# Designing a minibinder against a Bacteroidales protein

The target is a dinitrogenase iron-molybdenum cofactor biosynthesis domain-containing protein from Bacteroidales.

Target sequence: MTTFMKKIIAILTQKGALSKGVQENTTVNLFELEDESVKGVESLKLESTENNYFSLLMAIKKVSLVYADTINSDLKNILNKIGIKTKCKEDMPSDRFINQFIFD

Starting binder sequence: SEEEIIPVLVELLIKYAENLLKNRTDLSPKKKKKIRAIAEYLKNTKIDSKEEVKKIFEEVLKILSQ

Computed backbone of the complex, before any changes:
């Protein structure tokens, strides 16, 4: 039996596209991954758009990466401080994992 | 490390609770009293596990949904 690497990725969406920051209509899509295979998907509605709330929610859900169209620098700093990586759309060409879930 | 982030998570939870008390005008006095008690507990207790932070965060969310 090989040990599988498990991680949880949050992809933020609004109106069917990548979310611009954390907004009232933002949906958090949690992808449970094991060796690059999707094992589960959970969608969360946000009770707040405050950075403190969002960062705490991500930590509790054991998210390792947050992906969105844009993420403001204050939120990036908080997430990085608690060990959660961030990627924005402008980073997409170098992130082959995210690209497999986006069709254009 | 995980031990290093617990104080940061507690700080975030305190700030979230305080923002609720300051900015939410739709909280009943009973809900405000419970949230205020949680914020005081977080300030006066050394919390050293992520699981306890999670339970308290979920309790705040439960109070809001009632």
């Amino acid at each position: 039996m090989t040990t599988f690497m498990k991680k949880i990725i949050a992809i933020l969406t609004q109106k069917g596209a990548l979310s611009k920051g954390v907004q009232e209509n933002t949906t958090v899509n949690l992808f449970e991954l094991e060796d690059e295979s999707v094992k589960g998907v959970e969608s969360l509605k946000l009770e707040s758009t405050e950075n403190n709330y969002f960062s705490l929610l991500m930590a509790i859900k054991k998210v390792s990466l947050v992906y969105a169209d844009t993420i403001n620098s204050d939120l990036k700093n908080i997430l990085n401080k608690i060990g959660i990586k961030t990627k924005c759309k402008e980073d997409m060409p170098s992130d082959r994992f995210i690209n497999q879930f986006i069709f254009d | 490390s995980e031990e290093e982030i617990i104080p940061v998570l507690v700080e975030l939870l305190i700030k979230y609770a305080e923002n609720l008390l300051k900015n939410r005008t739709d909280l009943s006095p009973k809900k405000k009293k419970k949230i205020r008690a949680i914020a005081e507990y977080l300030k006066n207790t050394k919390i050293d596990s992520k699981e306890e932070v999670k339970k308290i965060f979920e309790e705040v969310l439960k109070i809001l949904s009632q």

Every structure and every change in binding described here is a computed prediction, untested by experiment.

## Candidate 1

Q: What does Y16->W, in the binder's first helix, do to the starting design?

A: Predicted affinity is higher. The starting design has no reliable placement on the target, whereas this candidate settles with W16 against target Y53 and L56. Tryptophan's larger, less polar ring system probably covers this aromatic and aliphatic patch better than tyrosine does. The substitution is carried forward.

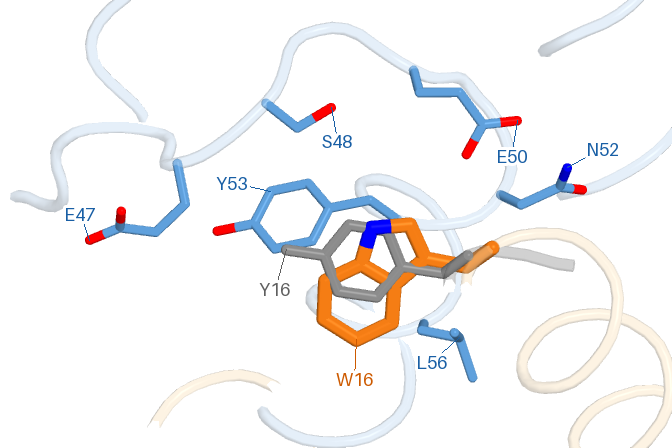
Binder Y16->W, with the old side chain in gray, the new one in orange and target residues, including Y53 and L56, in blue. The close-ups each come from a single predicted structure, whose polar contacts are dashed; only those that persist from model to model count as bonds in the text.

## Candidate 2

Q: How does the design respond to L9->M + L12->Y + W16->Q + F57->Y?

A: Computed binding goes down sharply. In the best design so far, all four binder positions touch target L56, and L12 also meets target N52 and I78. The candidate cannot be placed with confidence. Adding polar groups around a hydrophobic patch is a plausible cause, though no single substitution can be blamed. None is kept.

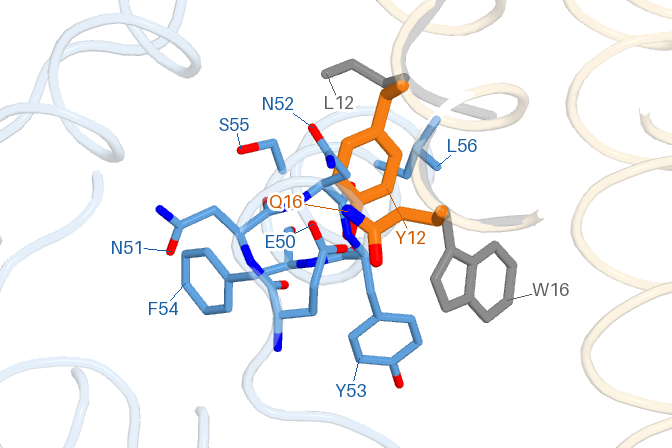
Binder L12->Y + W16->Q, laid onto the earlier design's pose near target N52, Y53 and L56.

## Candidate 3

Q: What happens with L9->K + W16->F + N19->L, all in the first helix?

A: The candidate badly underperforms in silico and is dropped. Binder L9 ordinarily rests on target L56 and I82, W16 on target Y53 and L56, and N19 on target E50. Now no dependable binding mode emerges. Burying a charge at position 9 may be costly, but the other substitutions could also contribute.

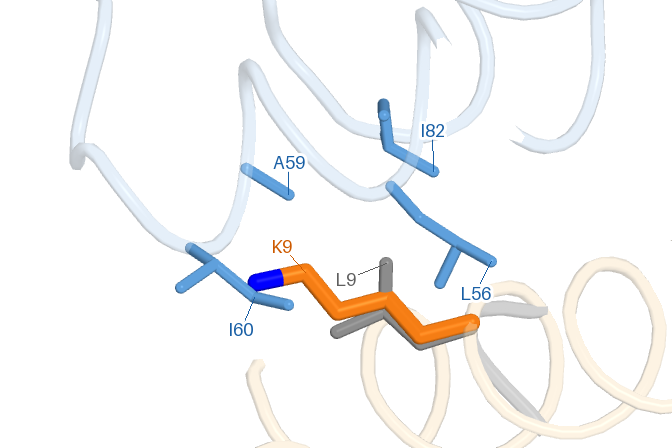
Binder L9->K, superimposed on the earlier design's pose beside target L56, A59 and I82.

## Candidate 4

Q: Where does L12->M + K15->F + W16->F + K50->E take the design?

A: Predicted affinity is lower, so the set is left behind. Before the change, binder L12 and K15 both meet target N52, W16 covers target Y53 and L56, and K50 grazes target A59. Afterwards the placement is uncertain. A smaller ring at position 16 may cover less surface, although its effect is not isolated.

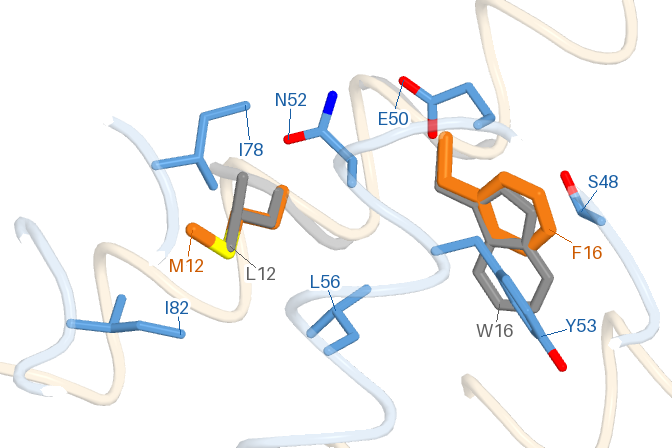
Binder L12->M + W16->F near target N52, Y53, L56 and I78.

## Candidate 5

Q: What follows from L9->M + K15->P + F57->Y?

A: The combination is predicted to be very damaging and is discarded. The binder's position becomes unclear. Proline lacks a backbone amide hydrogen and may distort the first helix where K15 meets target N52. In the third helix, tyrosine adds a hydroxyl to a ring lying among target Y53, L56, L57 and I60, where it may lack a partner.

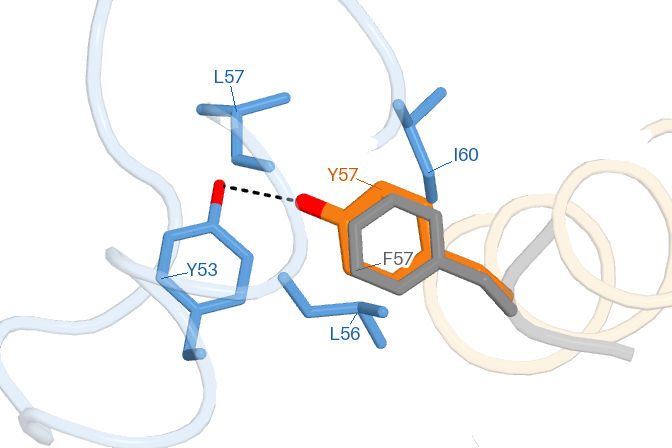
Binder F57->Y with target Y53, L56, L57 and I60.

## Candidate 6

Q: What is the effect of K32->R, in the binder's second helix?

A: It is predicted to be tolerated, with essentially no change. Neither side chain makes lasting contact with the target, and both are positively charged, which probably explains the indifference. The best design so far keeps K32.

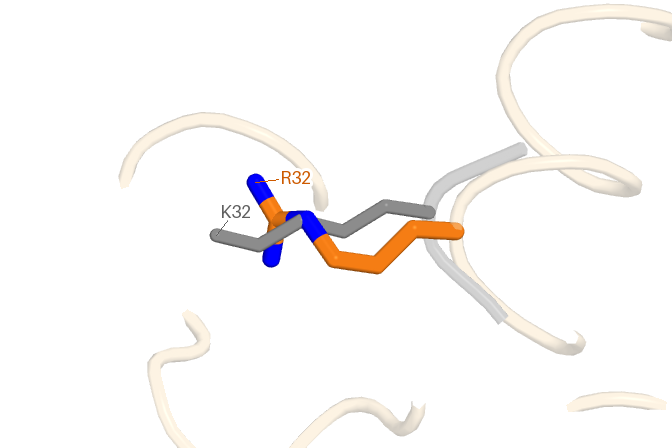
Binder K32->R, with no target residue near enough to draw.

## Candidate 7

Q: How does L9->D fare?

A: Computed binding drops steeply, and L9 stays. Leucine sits against target L56 and I82, but with aspartate the binder finds no convincing placement. This substitution stands alone, so the loss belongs to position 9. A short, charged side chain presumably gives up hydrophobic contact and resists being shielded from water.

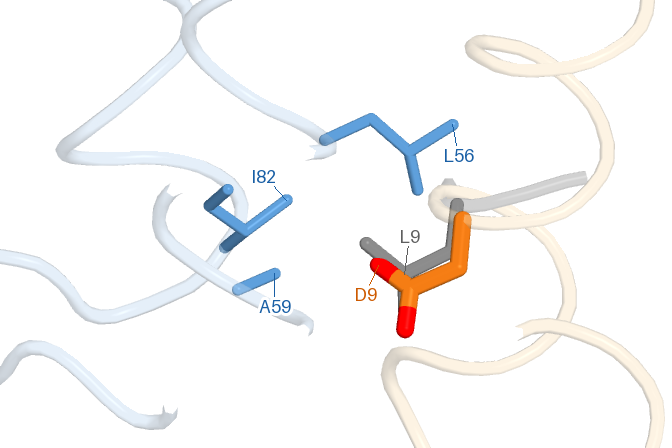
Binder L9->D beside target L56, A59 and I82.

## Candidate 8

Q: What comes of I5->V + L9->I + K15->R + K54->F?

A: The modelled interface deteriorates greatly, and the candidate is set aside. Binder I5 and L9 normally share target I82, while K15 meets target N52 and K54 meets target I60. The new arrangement is too uncertain for contacts to explain the loss. Valine shortens a side chain and isoleucine moves a branch toward the backbone, so a poorer fit is one possibility.

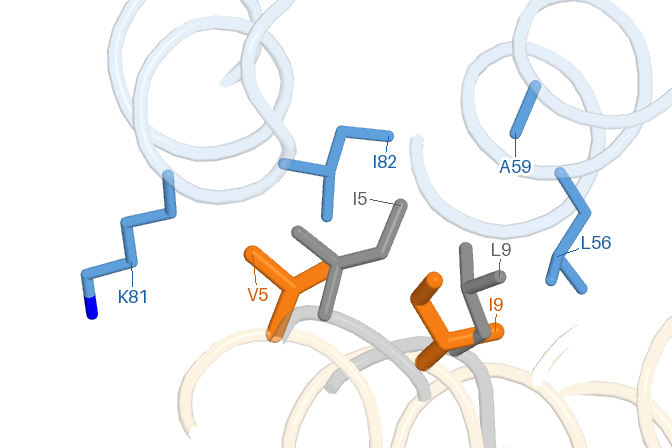
Binder I5->V + L9->I near target L56, A59, K81 and I82.

## Candidate 9

Q: What about E3->A + A39->I + I56->L, one substitution in each binder helix?

A: This candidate outperforms the best design so far in silico, and all three substitutions are carried forward. None of these positions holds a steady target contact before or after. Elsewhere, binder L9 gains target A59, while binder W16 loses target L56. The contacts do not readily explain the gain, which may come indirectly from helix stability or internal packing.

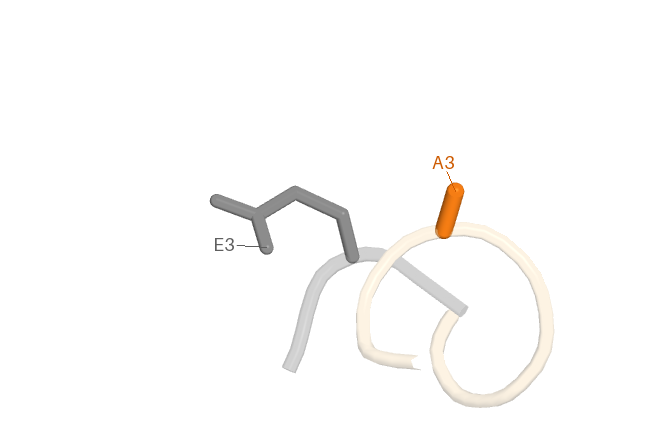
Binder E3->A, with no target residue within drawing range.

## Candidate 10

Q: Which way does L12->S + L13->M + F57->V move the prediction?

A: Computed binding goes down, and the set is not adopted. Binder S12 hydrogen-bonds to target N52 and touches target L56, but gives up leucine's contact with target I78. Binder M13 still meets target L56. Binder V57 keeps only target I60, losing target Y53, L56 and L57. The lost hydrophobic coverage probably outweighs the new hydrogen bond.

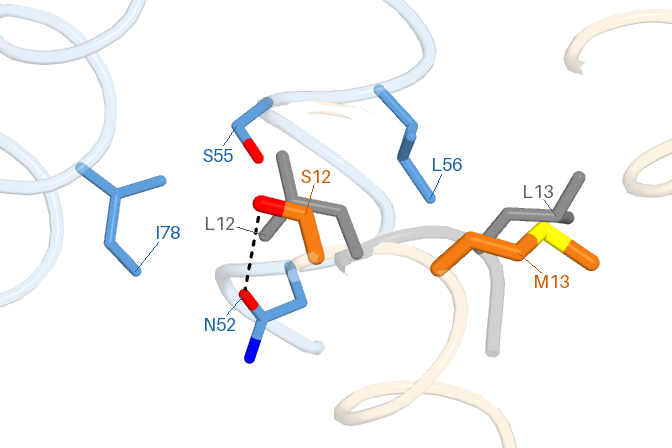
Binder L12->S + L13->M with target N52, S55, L56 and I78.

## Candidate 11

Q: What does the isomer swap L12->I do?

A: Predicted affinity is lower, so leucine remains. Binder position 12 keeps target N52 but trades target I78 for L56. Binder W16 gains target L56 and a hydrogen bond to target E50, while binder L9 and L61 lose target L56 and E47, respectively. Branching nearer the backbone may shift how the whole helix sits.

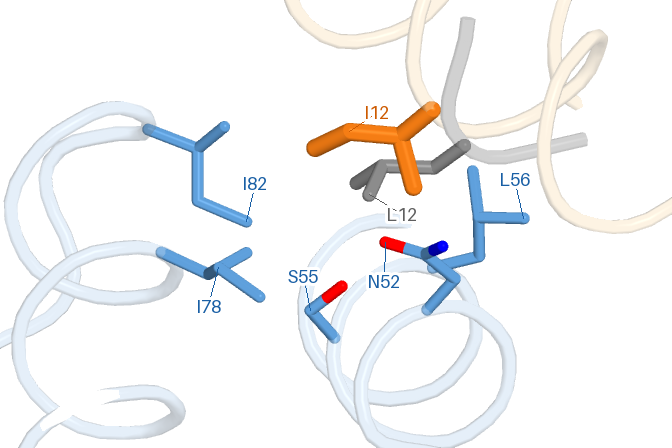
Binder L12->I near target N52, L56, I78 and I82.

## Candidate 12

Q: How does L12->K + W16->Y + V53->I compare with the best design so far?

A: It underperforms by a wide margin in silico and is dropped. The contacts reveal little: binder K12 still meets target N52 and I78, Y16 still meets target Y53, and binder position 53 still only brushes target L56. A charge beside target I78 may be unfavorable, and tyrosine at position 16 reverses the first candidate's helpful substitution.

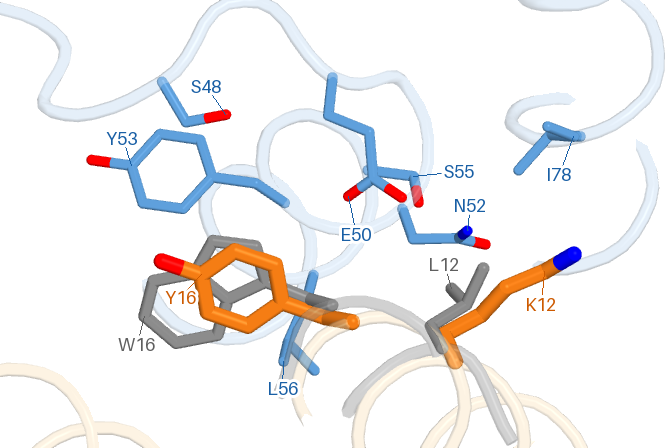
Binder L12->K + W16->Y beside target N52, Y53 and I78.

## Candidate 13

Q: What results from I5->V + V8->A + F57->M + L64->I?

A: The modelled interface deteriorates severely, and nothing is retained. Binder V5 keeps target I82, but A8 scarcely reaches it. Binder M57 holds target Y53, L56 and L57 while losing I60, and binder position 64 lets go of target E47. Several small losses of coverage may add up.

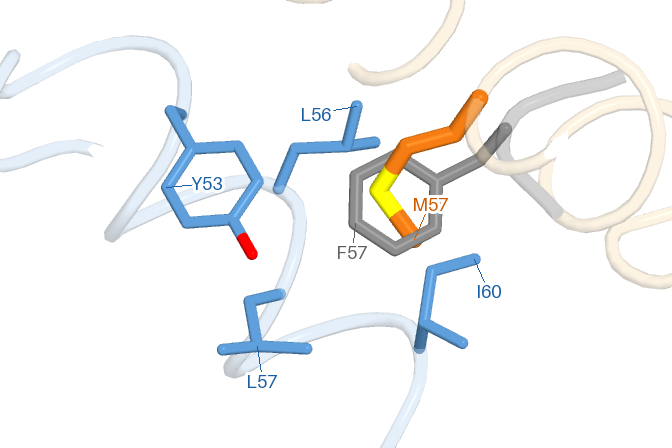
Binder F57->M among target Y53, L56, L57 and I60.

## Candidate 14

Q: What does L12->M do on its own?

A: Computed binding is about level, and L12 is kept. Methionine preserves the contact with target N52 and replaces target I78 with S55 and I82. Its flexible, nonpolar chain seems to find an equivalent fit. This hints that candidate 4 suffers from its other substitutions, although the background design differs.

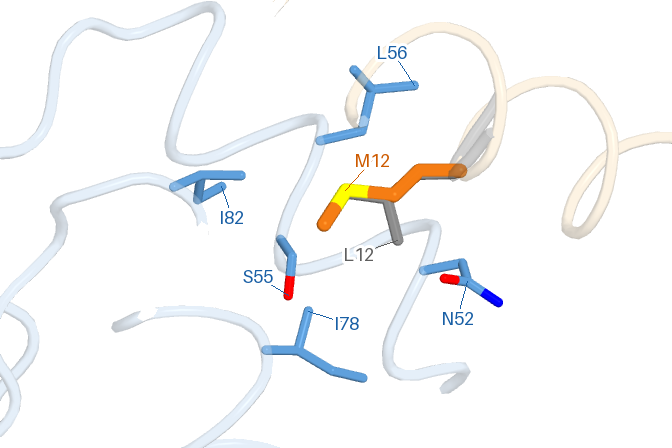
Binder L12->M with target N52, S55, I78 and I82.

## Candidate 15

Q: How does I5->V + W16->Y + K54->L turn out?

A: Predicted affinity is much lower, and the candidate is discarded. Binder V5 and Y16 keep target I82 and Y53, respectively. Binder L54 adds target A59 to its contact with target I60, which binder E58 now also touches. However, binder L9 loses target L56 and A59. Gains along the third helix apparently cannot offset smaller side chains and lost contacts along the first.

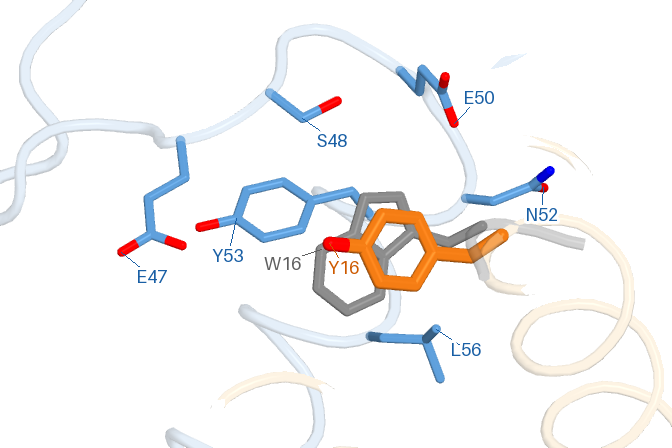
Binder W16->Y near target E50, N52, Y53 and L56.

## Candidate 16

Q: What is the prediction for L12->N + R24->V + L61->Y?

A: The trio is predicted to be highly damaging and is not kept. No trustworthy placement remains. Asparagine puts a polar amide where binder L12 meets target I78, and valine cannot form the salt bridge from binder loop residue R24 to target E47. Tyrosine adds bulk where binder L61 touches that same glutamate. Any of these could contribute.

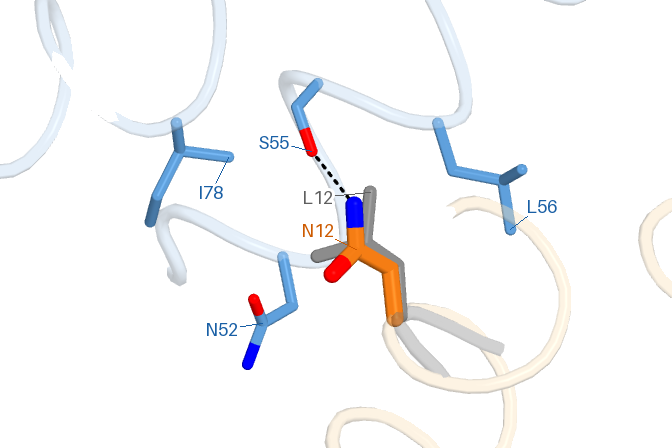
Binder L12->N beside target N52, S55, L56 and I78.

## Candidate 17

Q: What happens under I5->D + L13->E + F57->N?

A: Computed binding falls a long way, and the set is rejected. Binder I5 normally covers target I82, L13 covers target L56, and F57 spans target Y53, L56, L57 and I60. With charged or polar replacements, the binder has no well-defined position, probably because these largely nonpolar surfaces offer little in exchange for lost water.

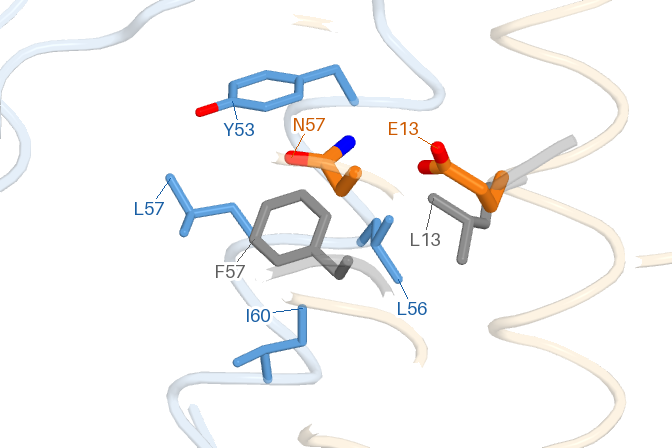
Binder L13->E + F57->N with target Y53, L56, L57 and I60.

## Candidate 18

Q: What does V8->T + A17->S + N19->S + L61->N do?

A: The modelled interface improves greatly, and all four substitutions are carried forward. Binder T8 keeps valine's contact with target I82, and position 17 still makes no steady target contact. Binder S19 retains the hydrogen bond to target E50 without asparagine's additional packing. Binder N61 only skims target E47 and Y53, whereas leucine rests against that glutamate. Small polar groups may suit the interface's margins, but the contacts neither explain the size of the gain nor single out a substitution.

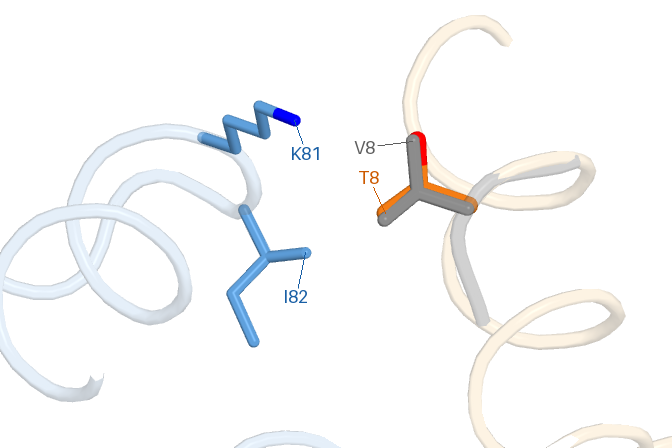
Binder V8->T beside target K81 and I82.

## The resulting design

Candidate 18 is the overall best, far outperforming the starting design in silico with a confidently predicted interface. It carries E3->A + V8->T + Y16->W + A17->S + N19->S + A39->I + I56->L + L61->N.

Final binder sequence: SEAEIIPTLVELLIKWSESLLKNRTDLSPKKKKKIRAIIEYLKNTKIDSKEEVKKLFEEVNKILSQ

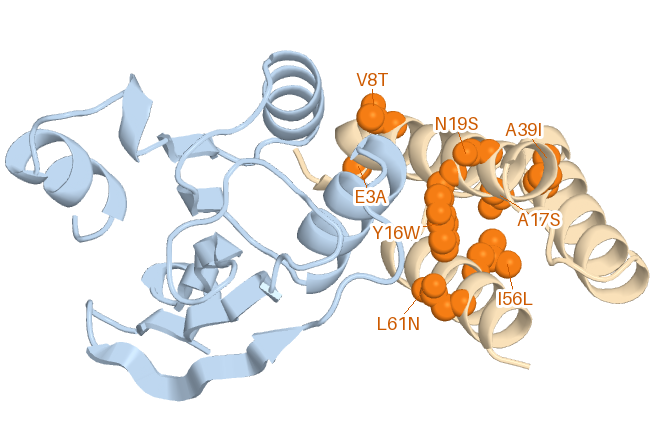
The whole final complex, with the target in pale blue, the binder in pale orange and side chains that differ from the start as orange spheres.

## What this target wants from a binder

The predictions favor a hydrophobic face built from the binder's first and third helices. Binder I5, L9, L12 and L13 together cover target L56, I78 and I82. Leucine is favored at position 9, while position 12 accepts leucine or methionine better than isoleucine. Tryptophan is preferred at binder position 16, against target Y53. Phenylalanine at binder position 57 spans target Y53, L56, L57 and I60, and every candidate replacing it underperforms in silico, though always alongside other substitutions.

Around this core, the models accommodate polar residues. Binder S19 hydrogen-bonds to target E50, and binder K50 to the backbone of target A59. Binder T8, K15 and K54 lie against target I82, N52 and I60, respectively. Binder T8, S17, S19 and N61 are supported only as a group, as are binder A3, I39 and L56.

The predictions argue against charges on the hydrophobic face, most clearly at position 9. Less directly, they disfavor smaller side chains at positions 16 and 57, and proline within the first helix.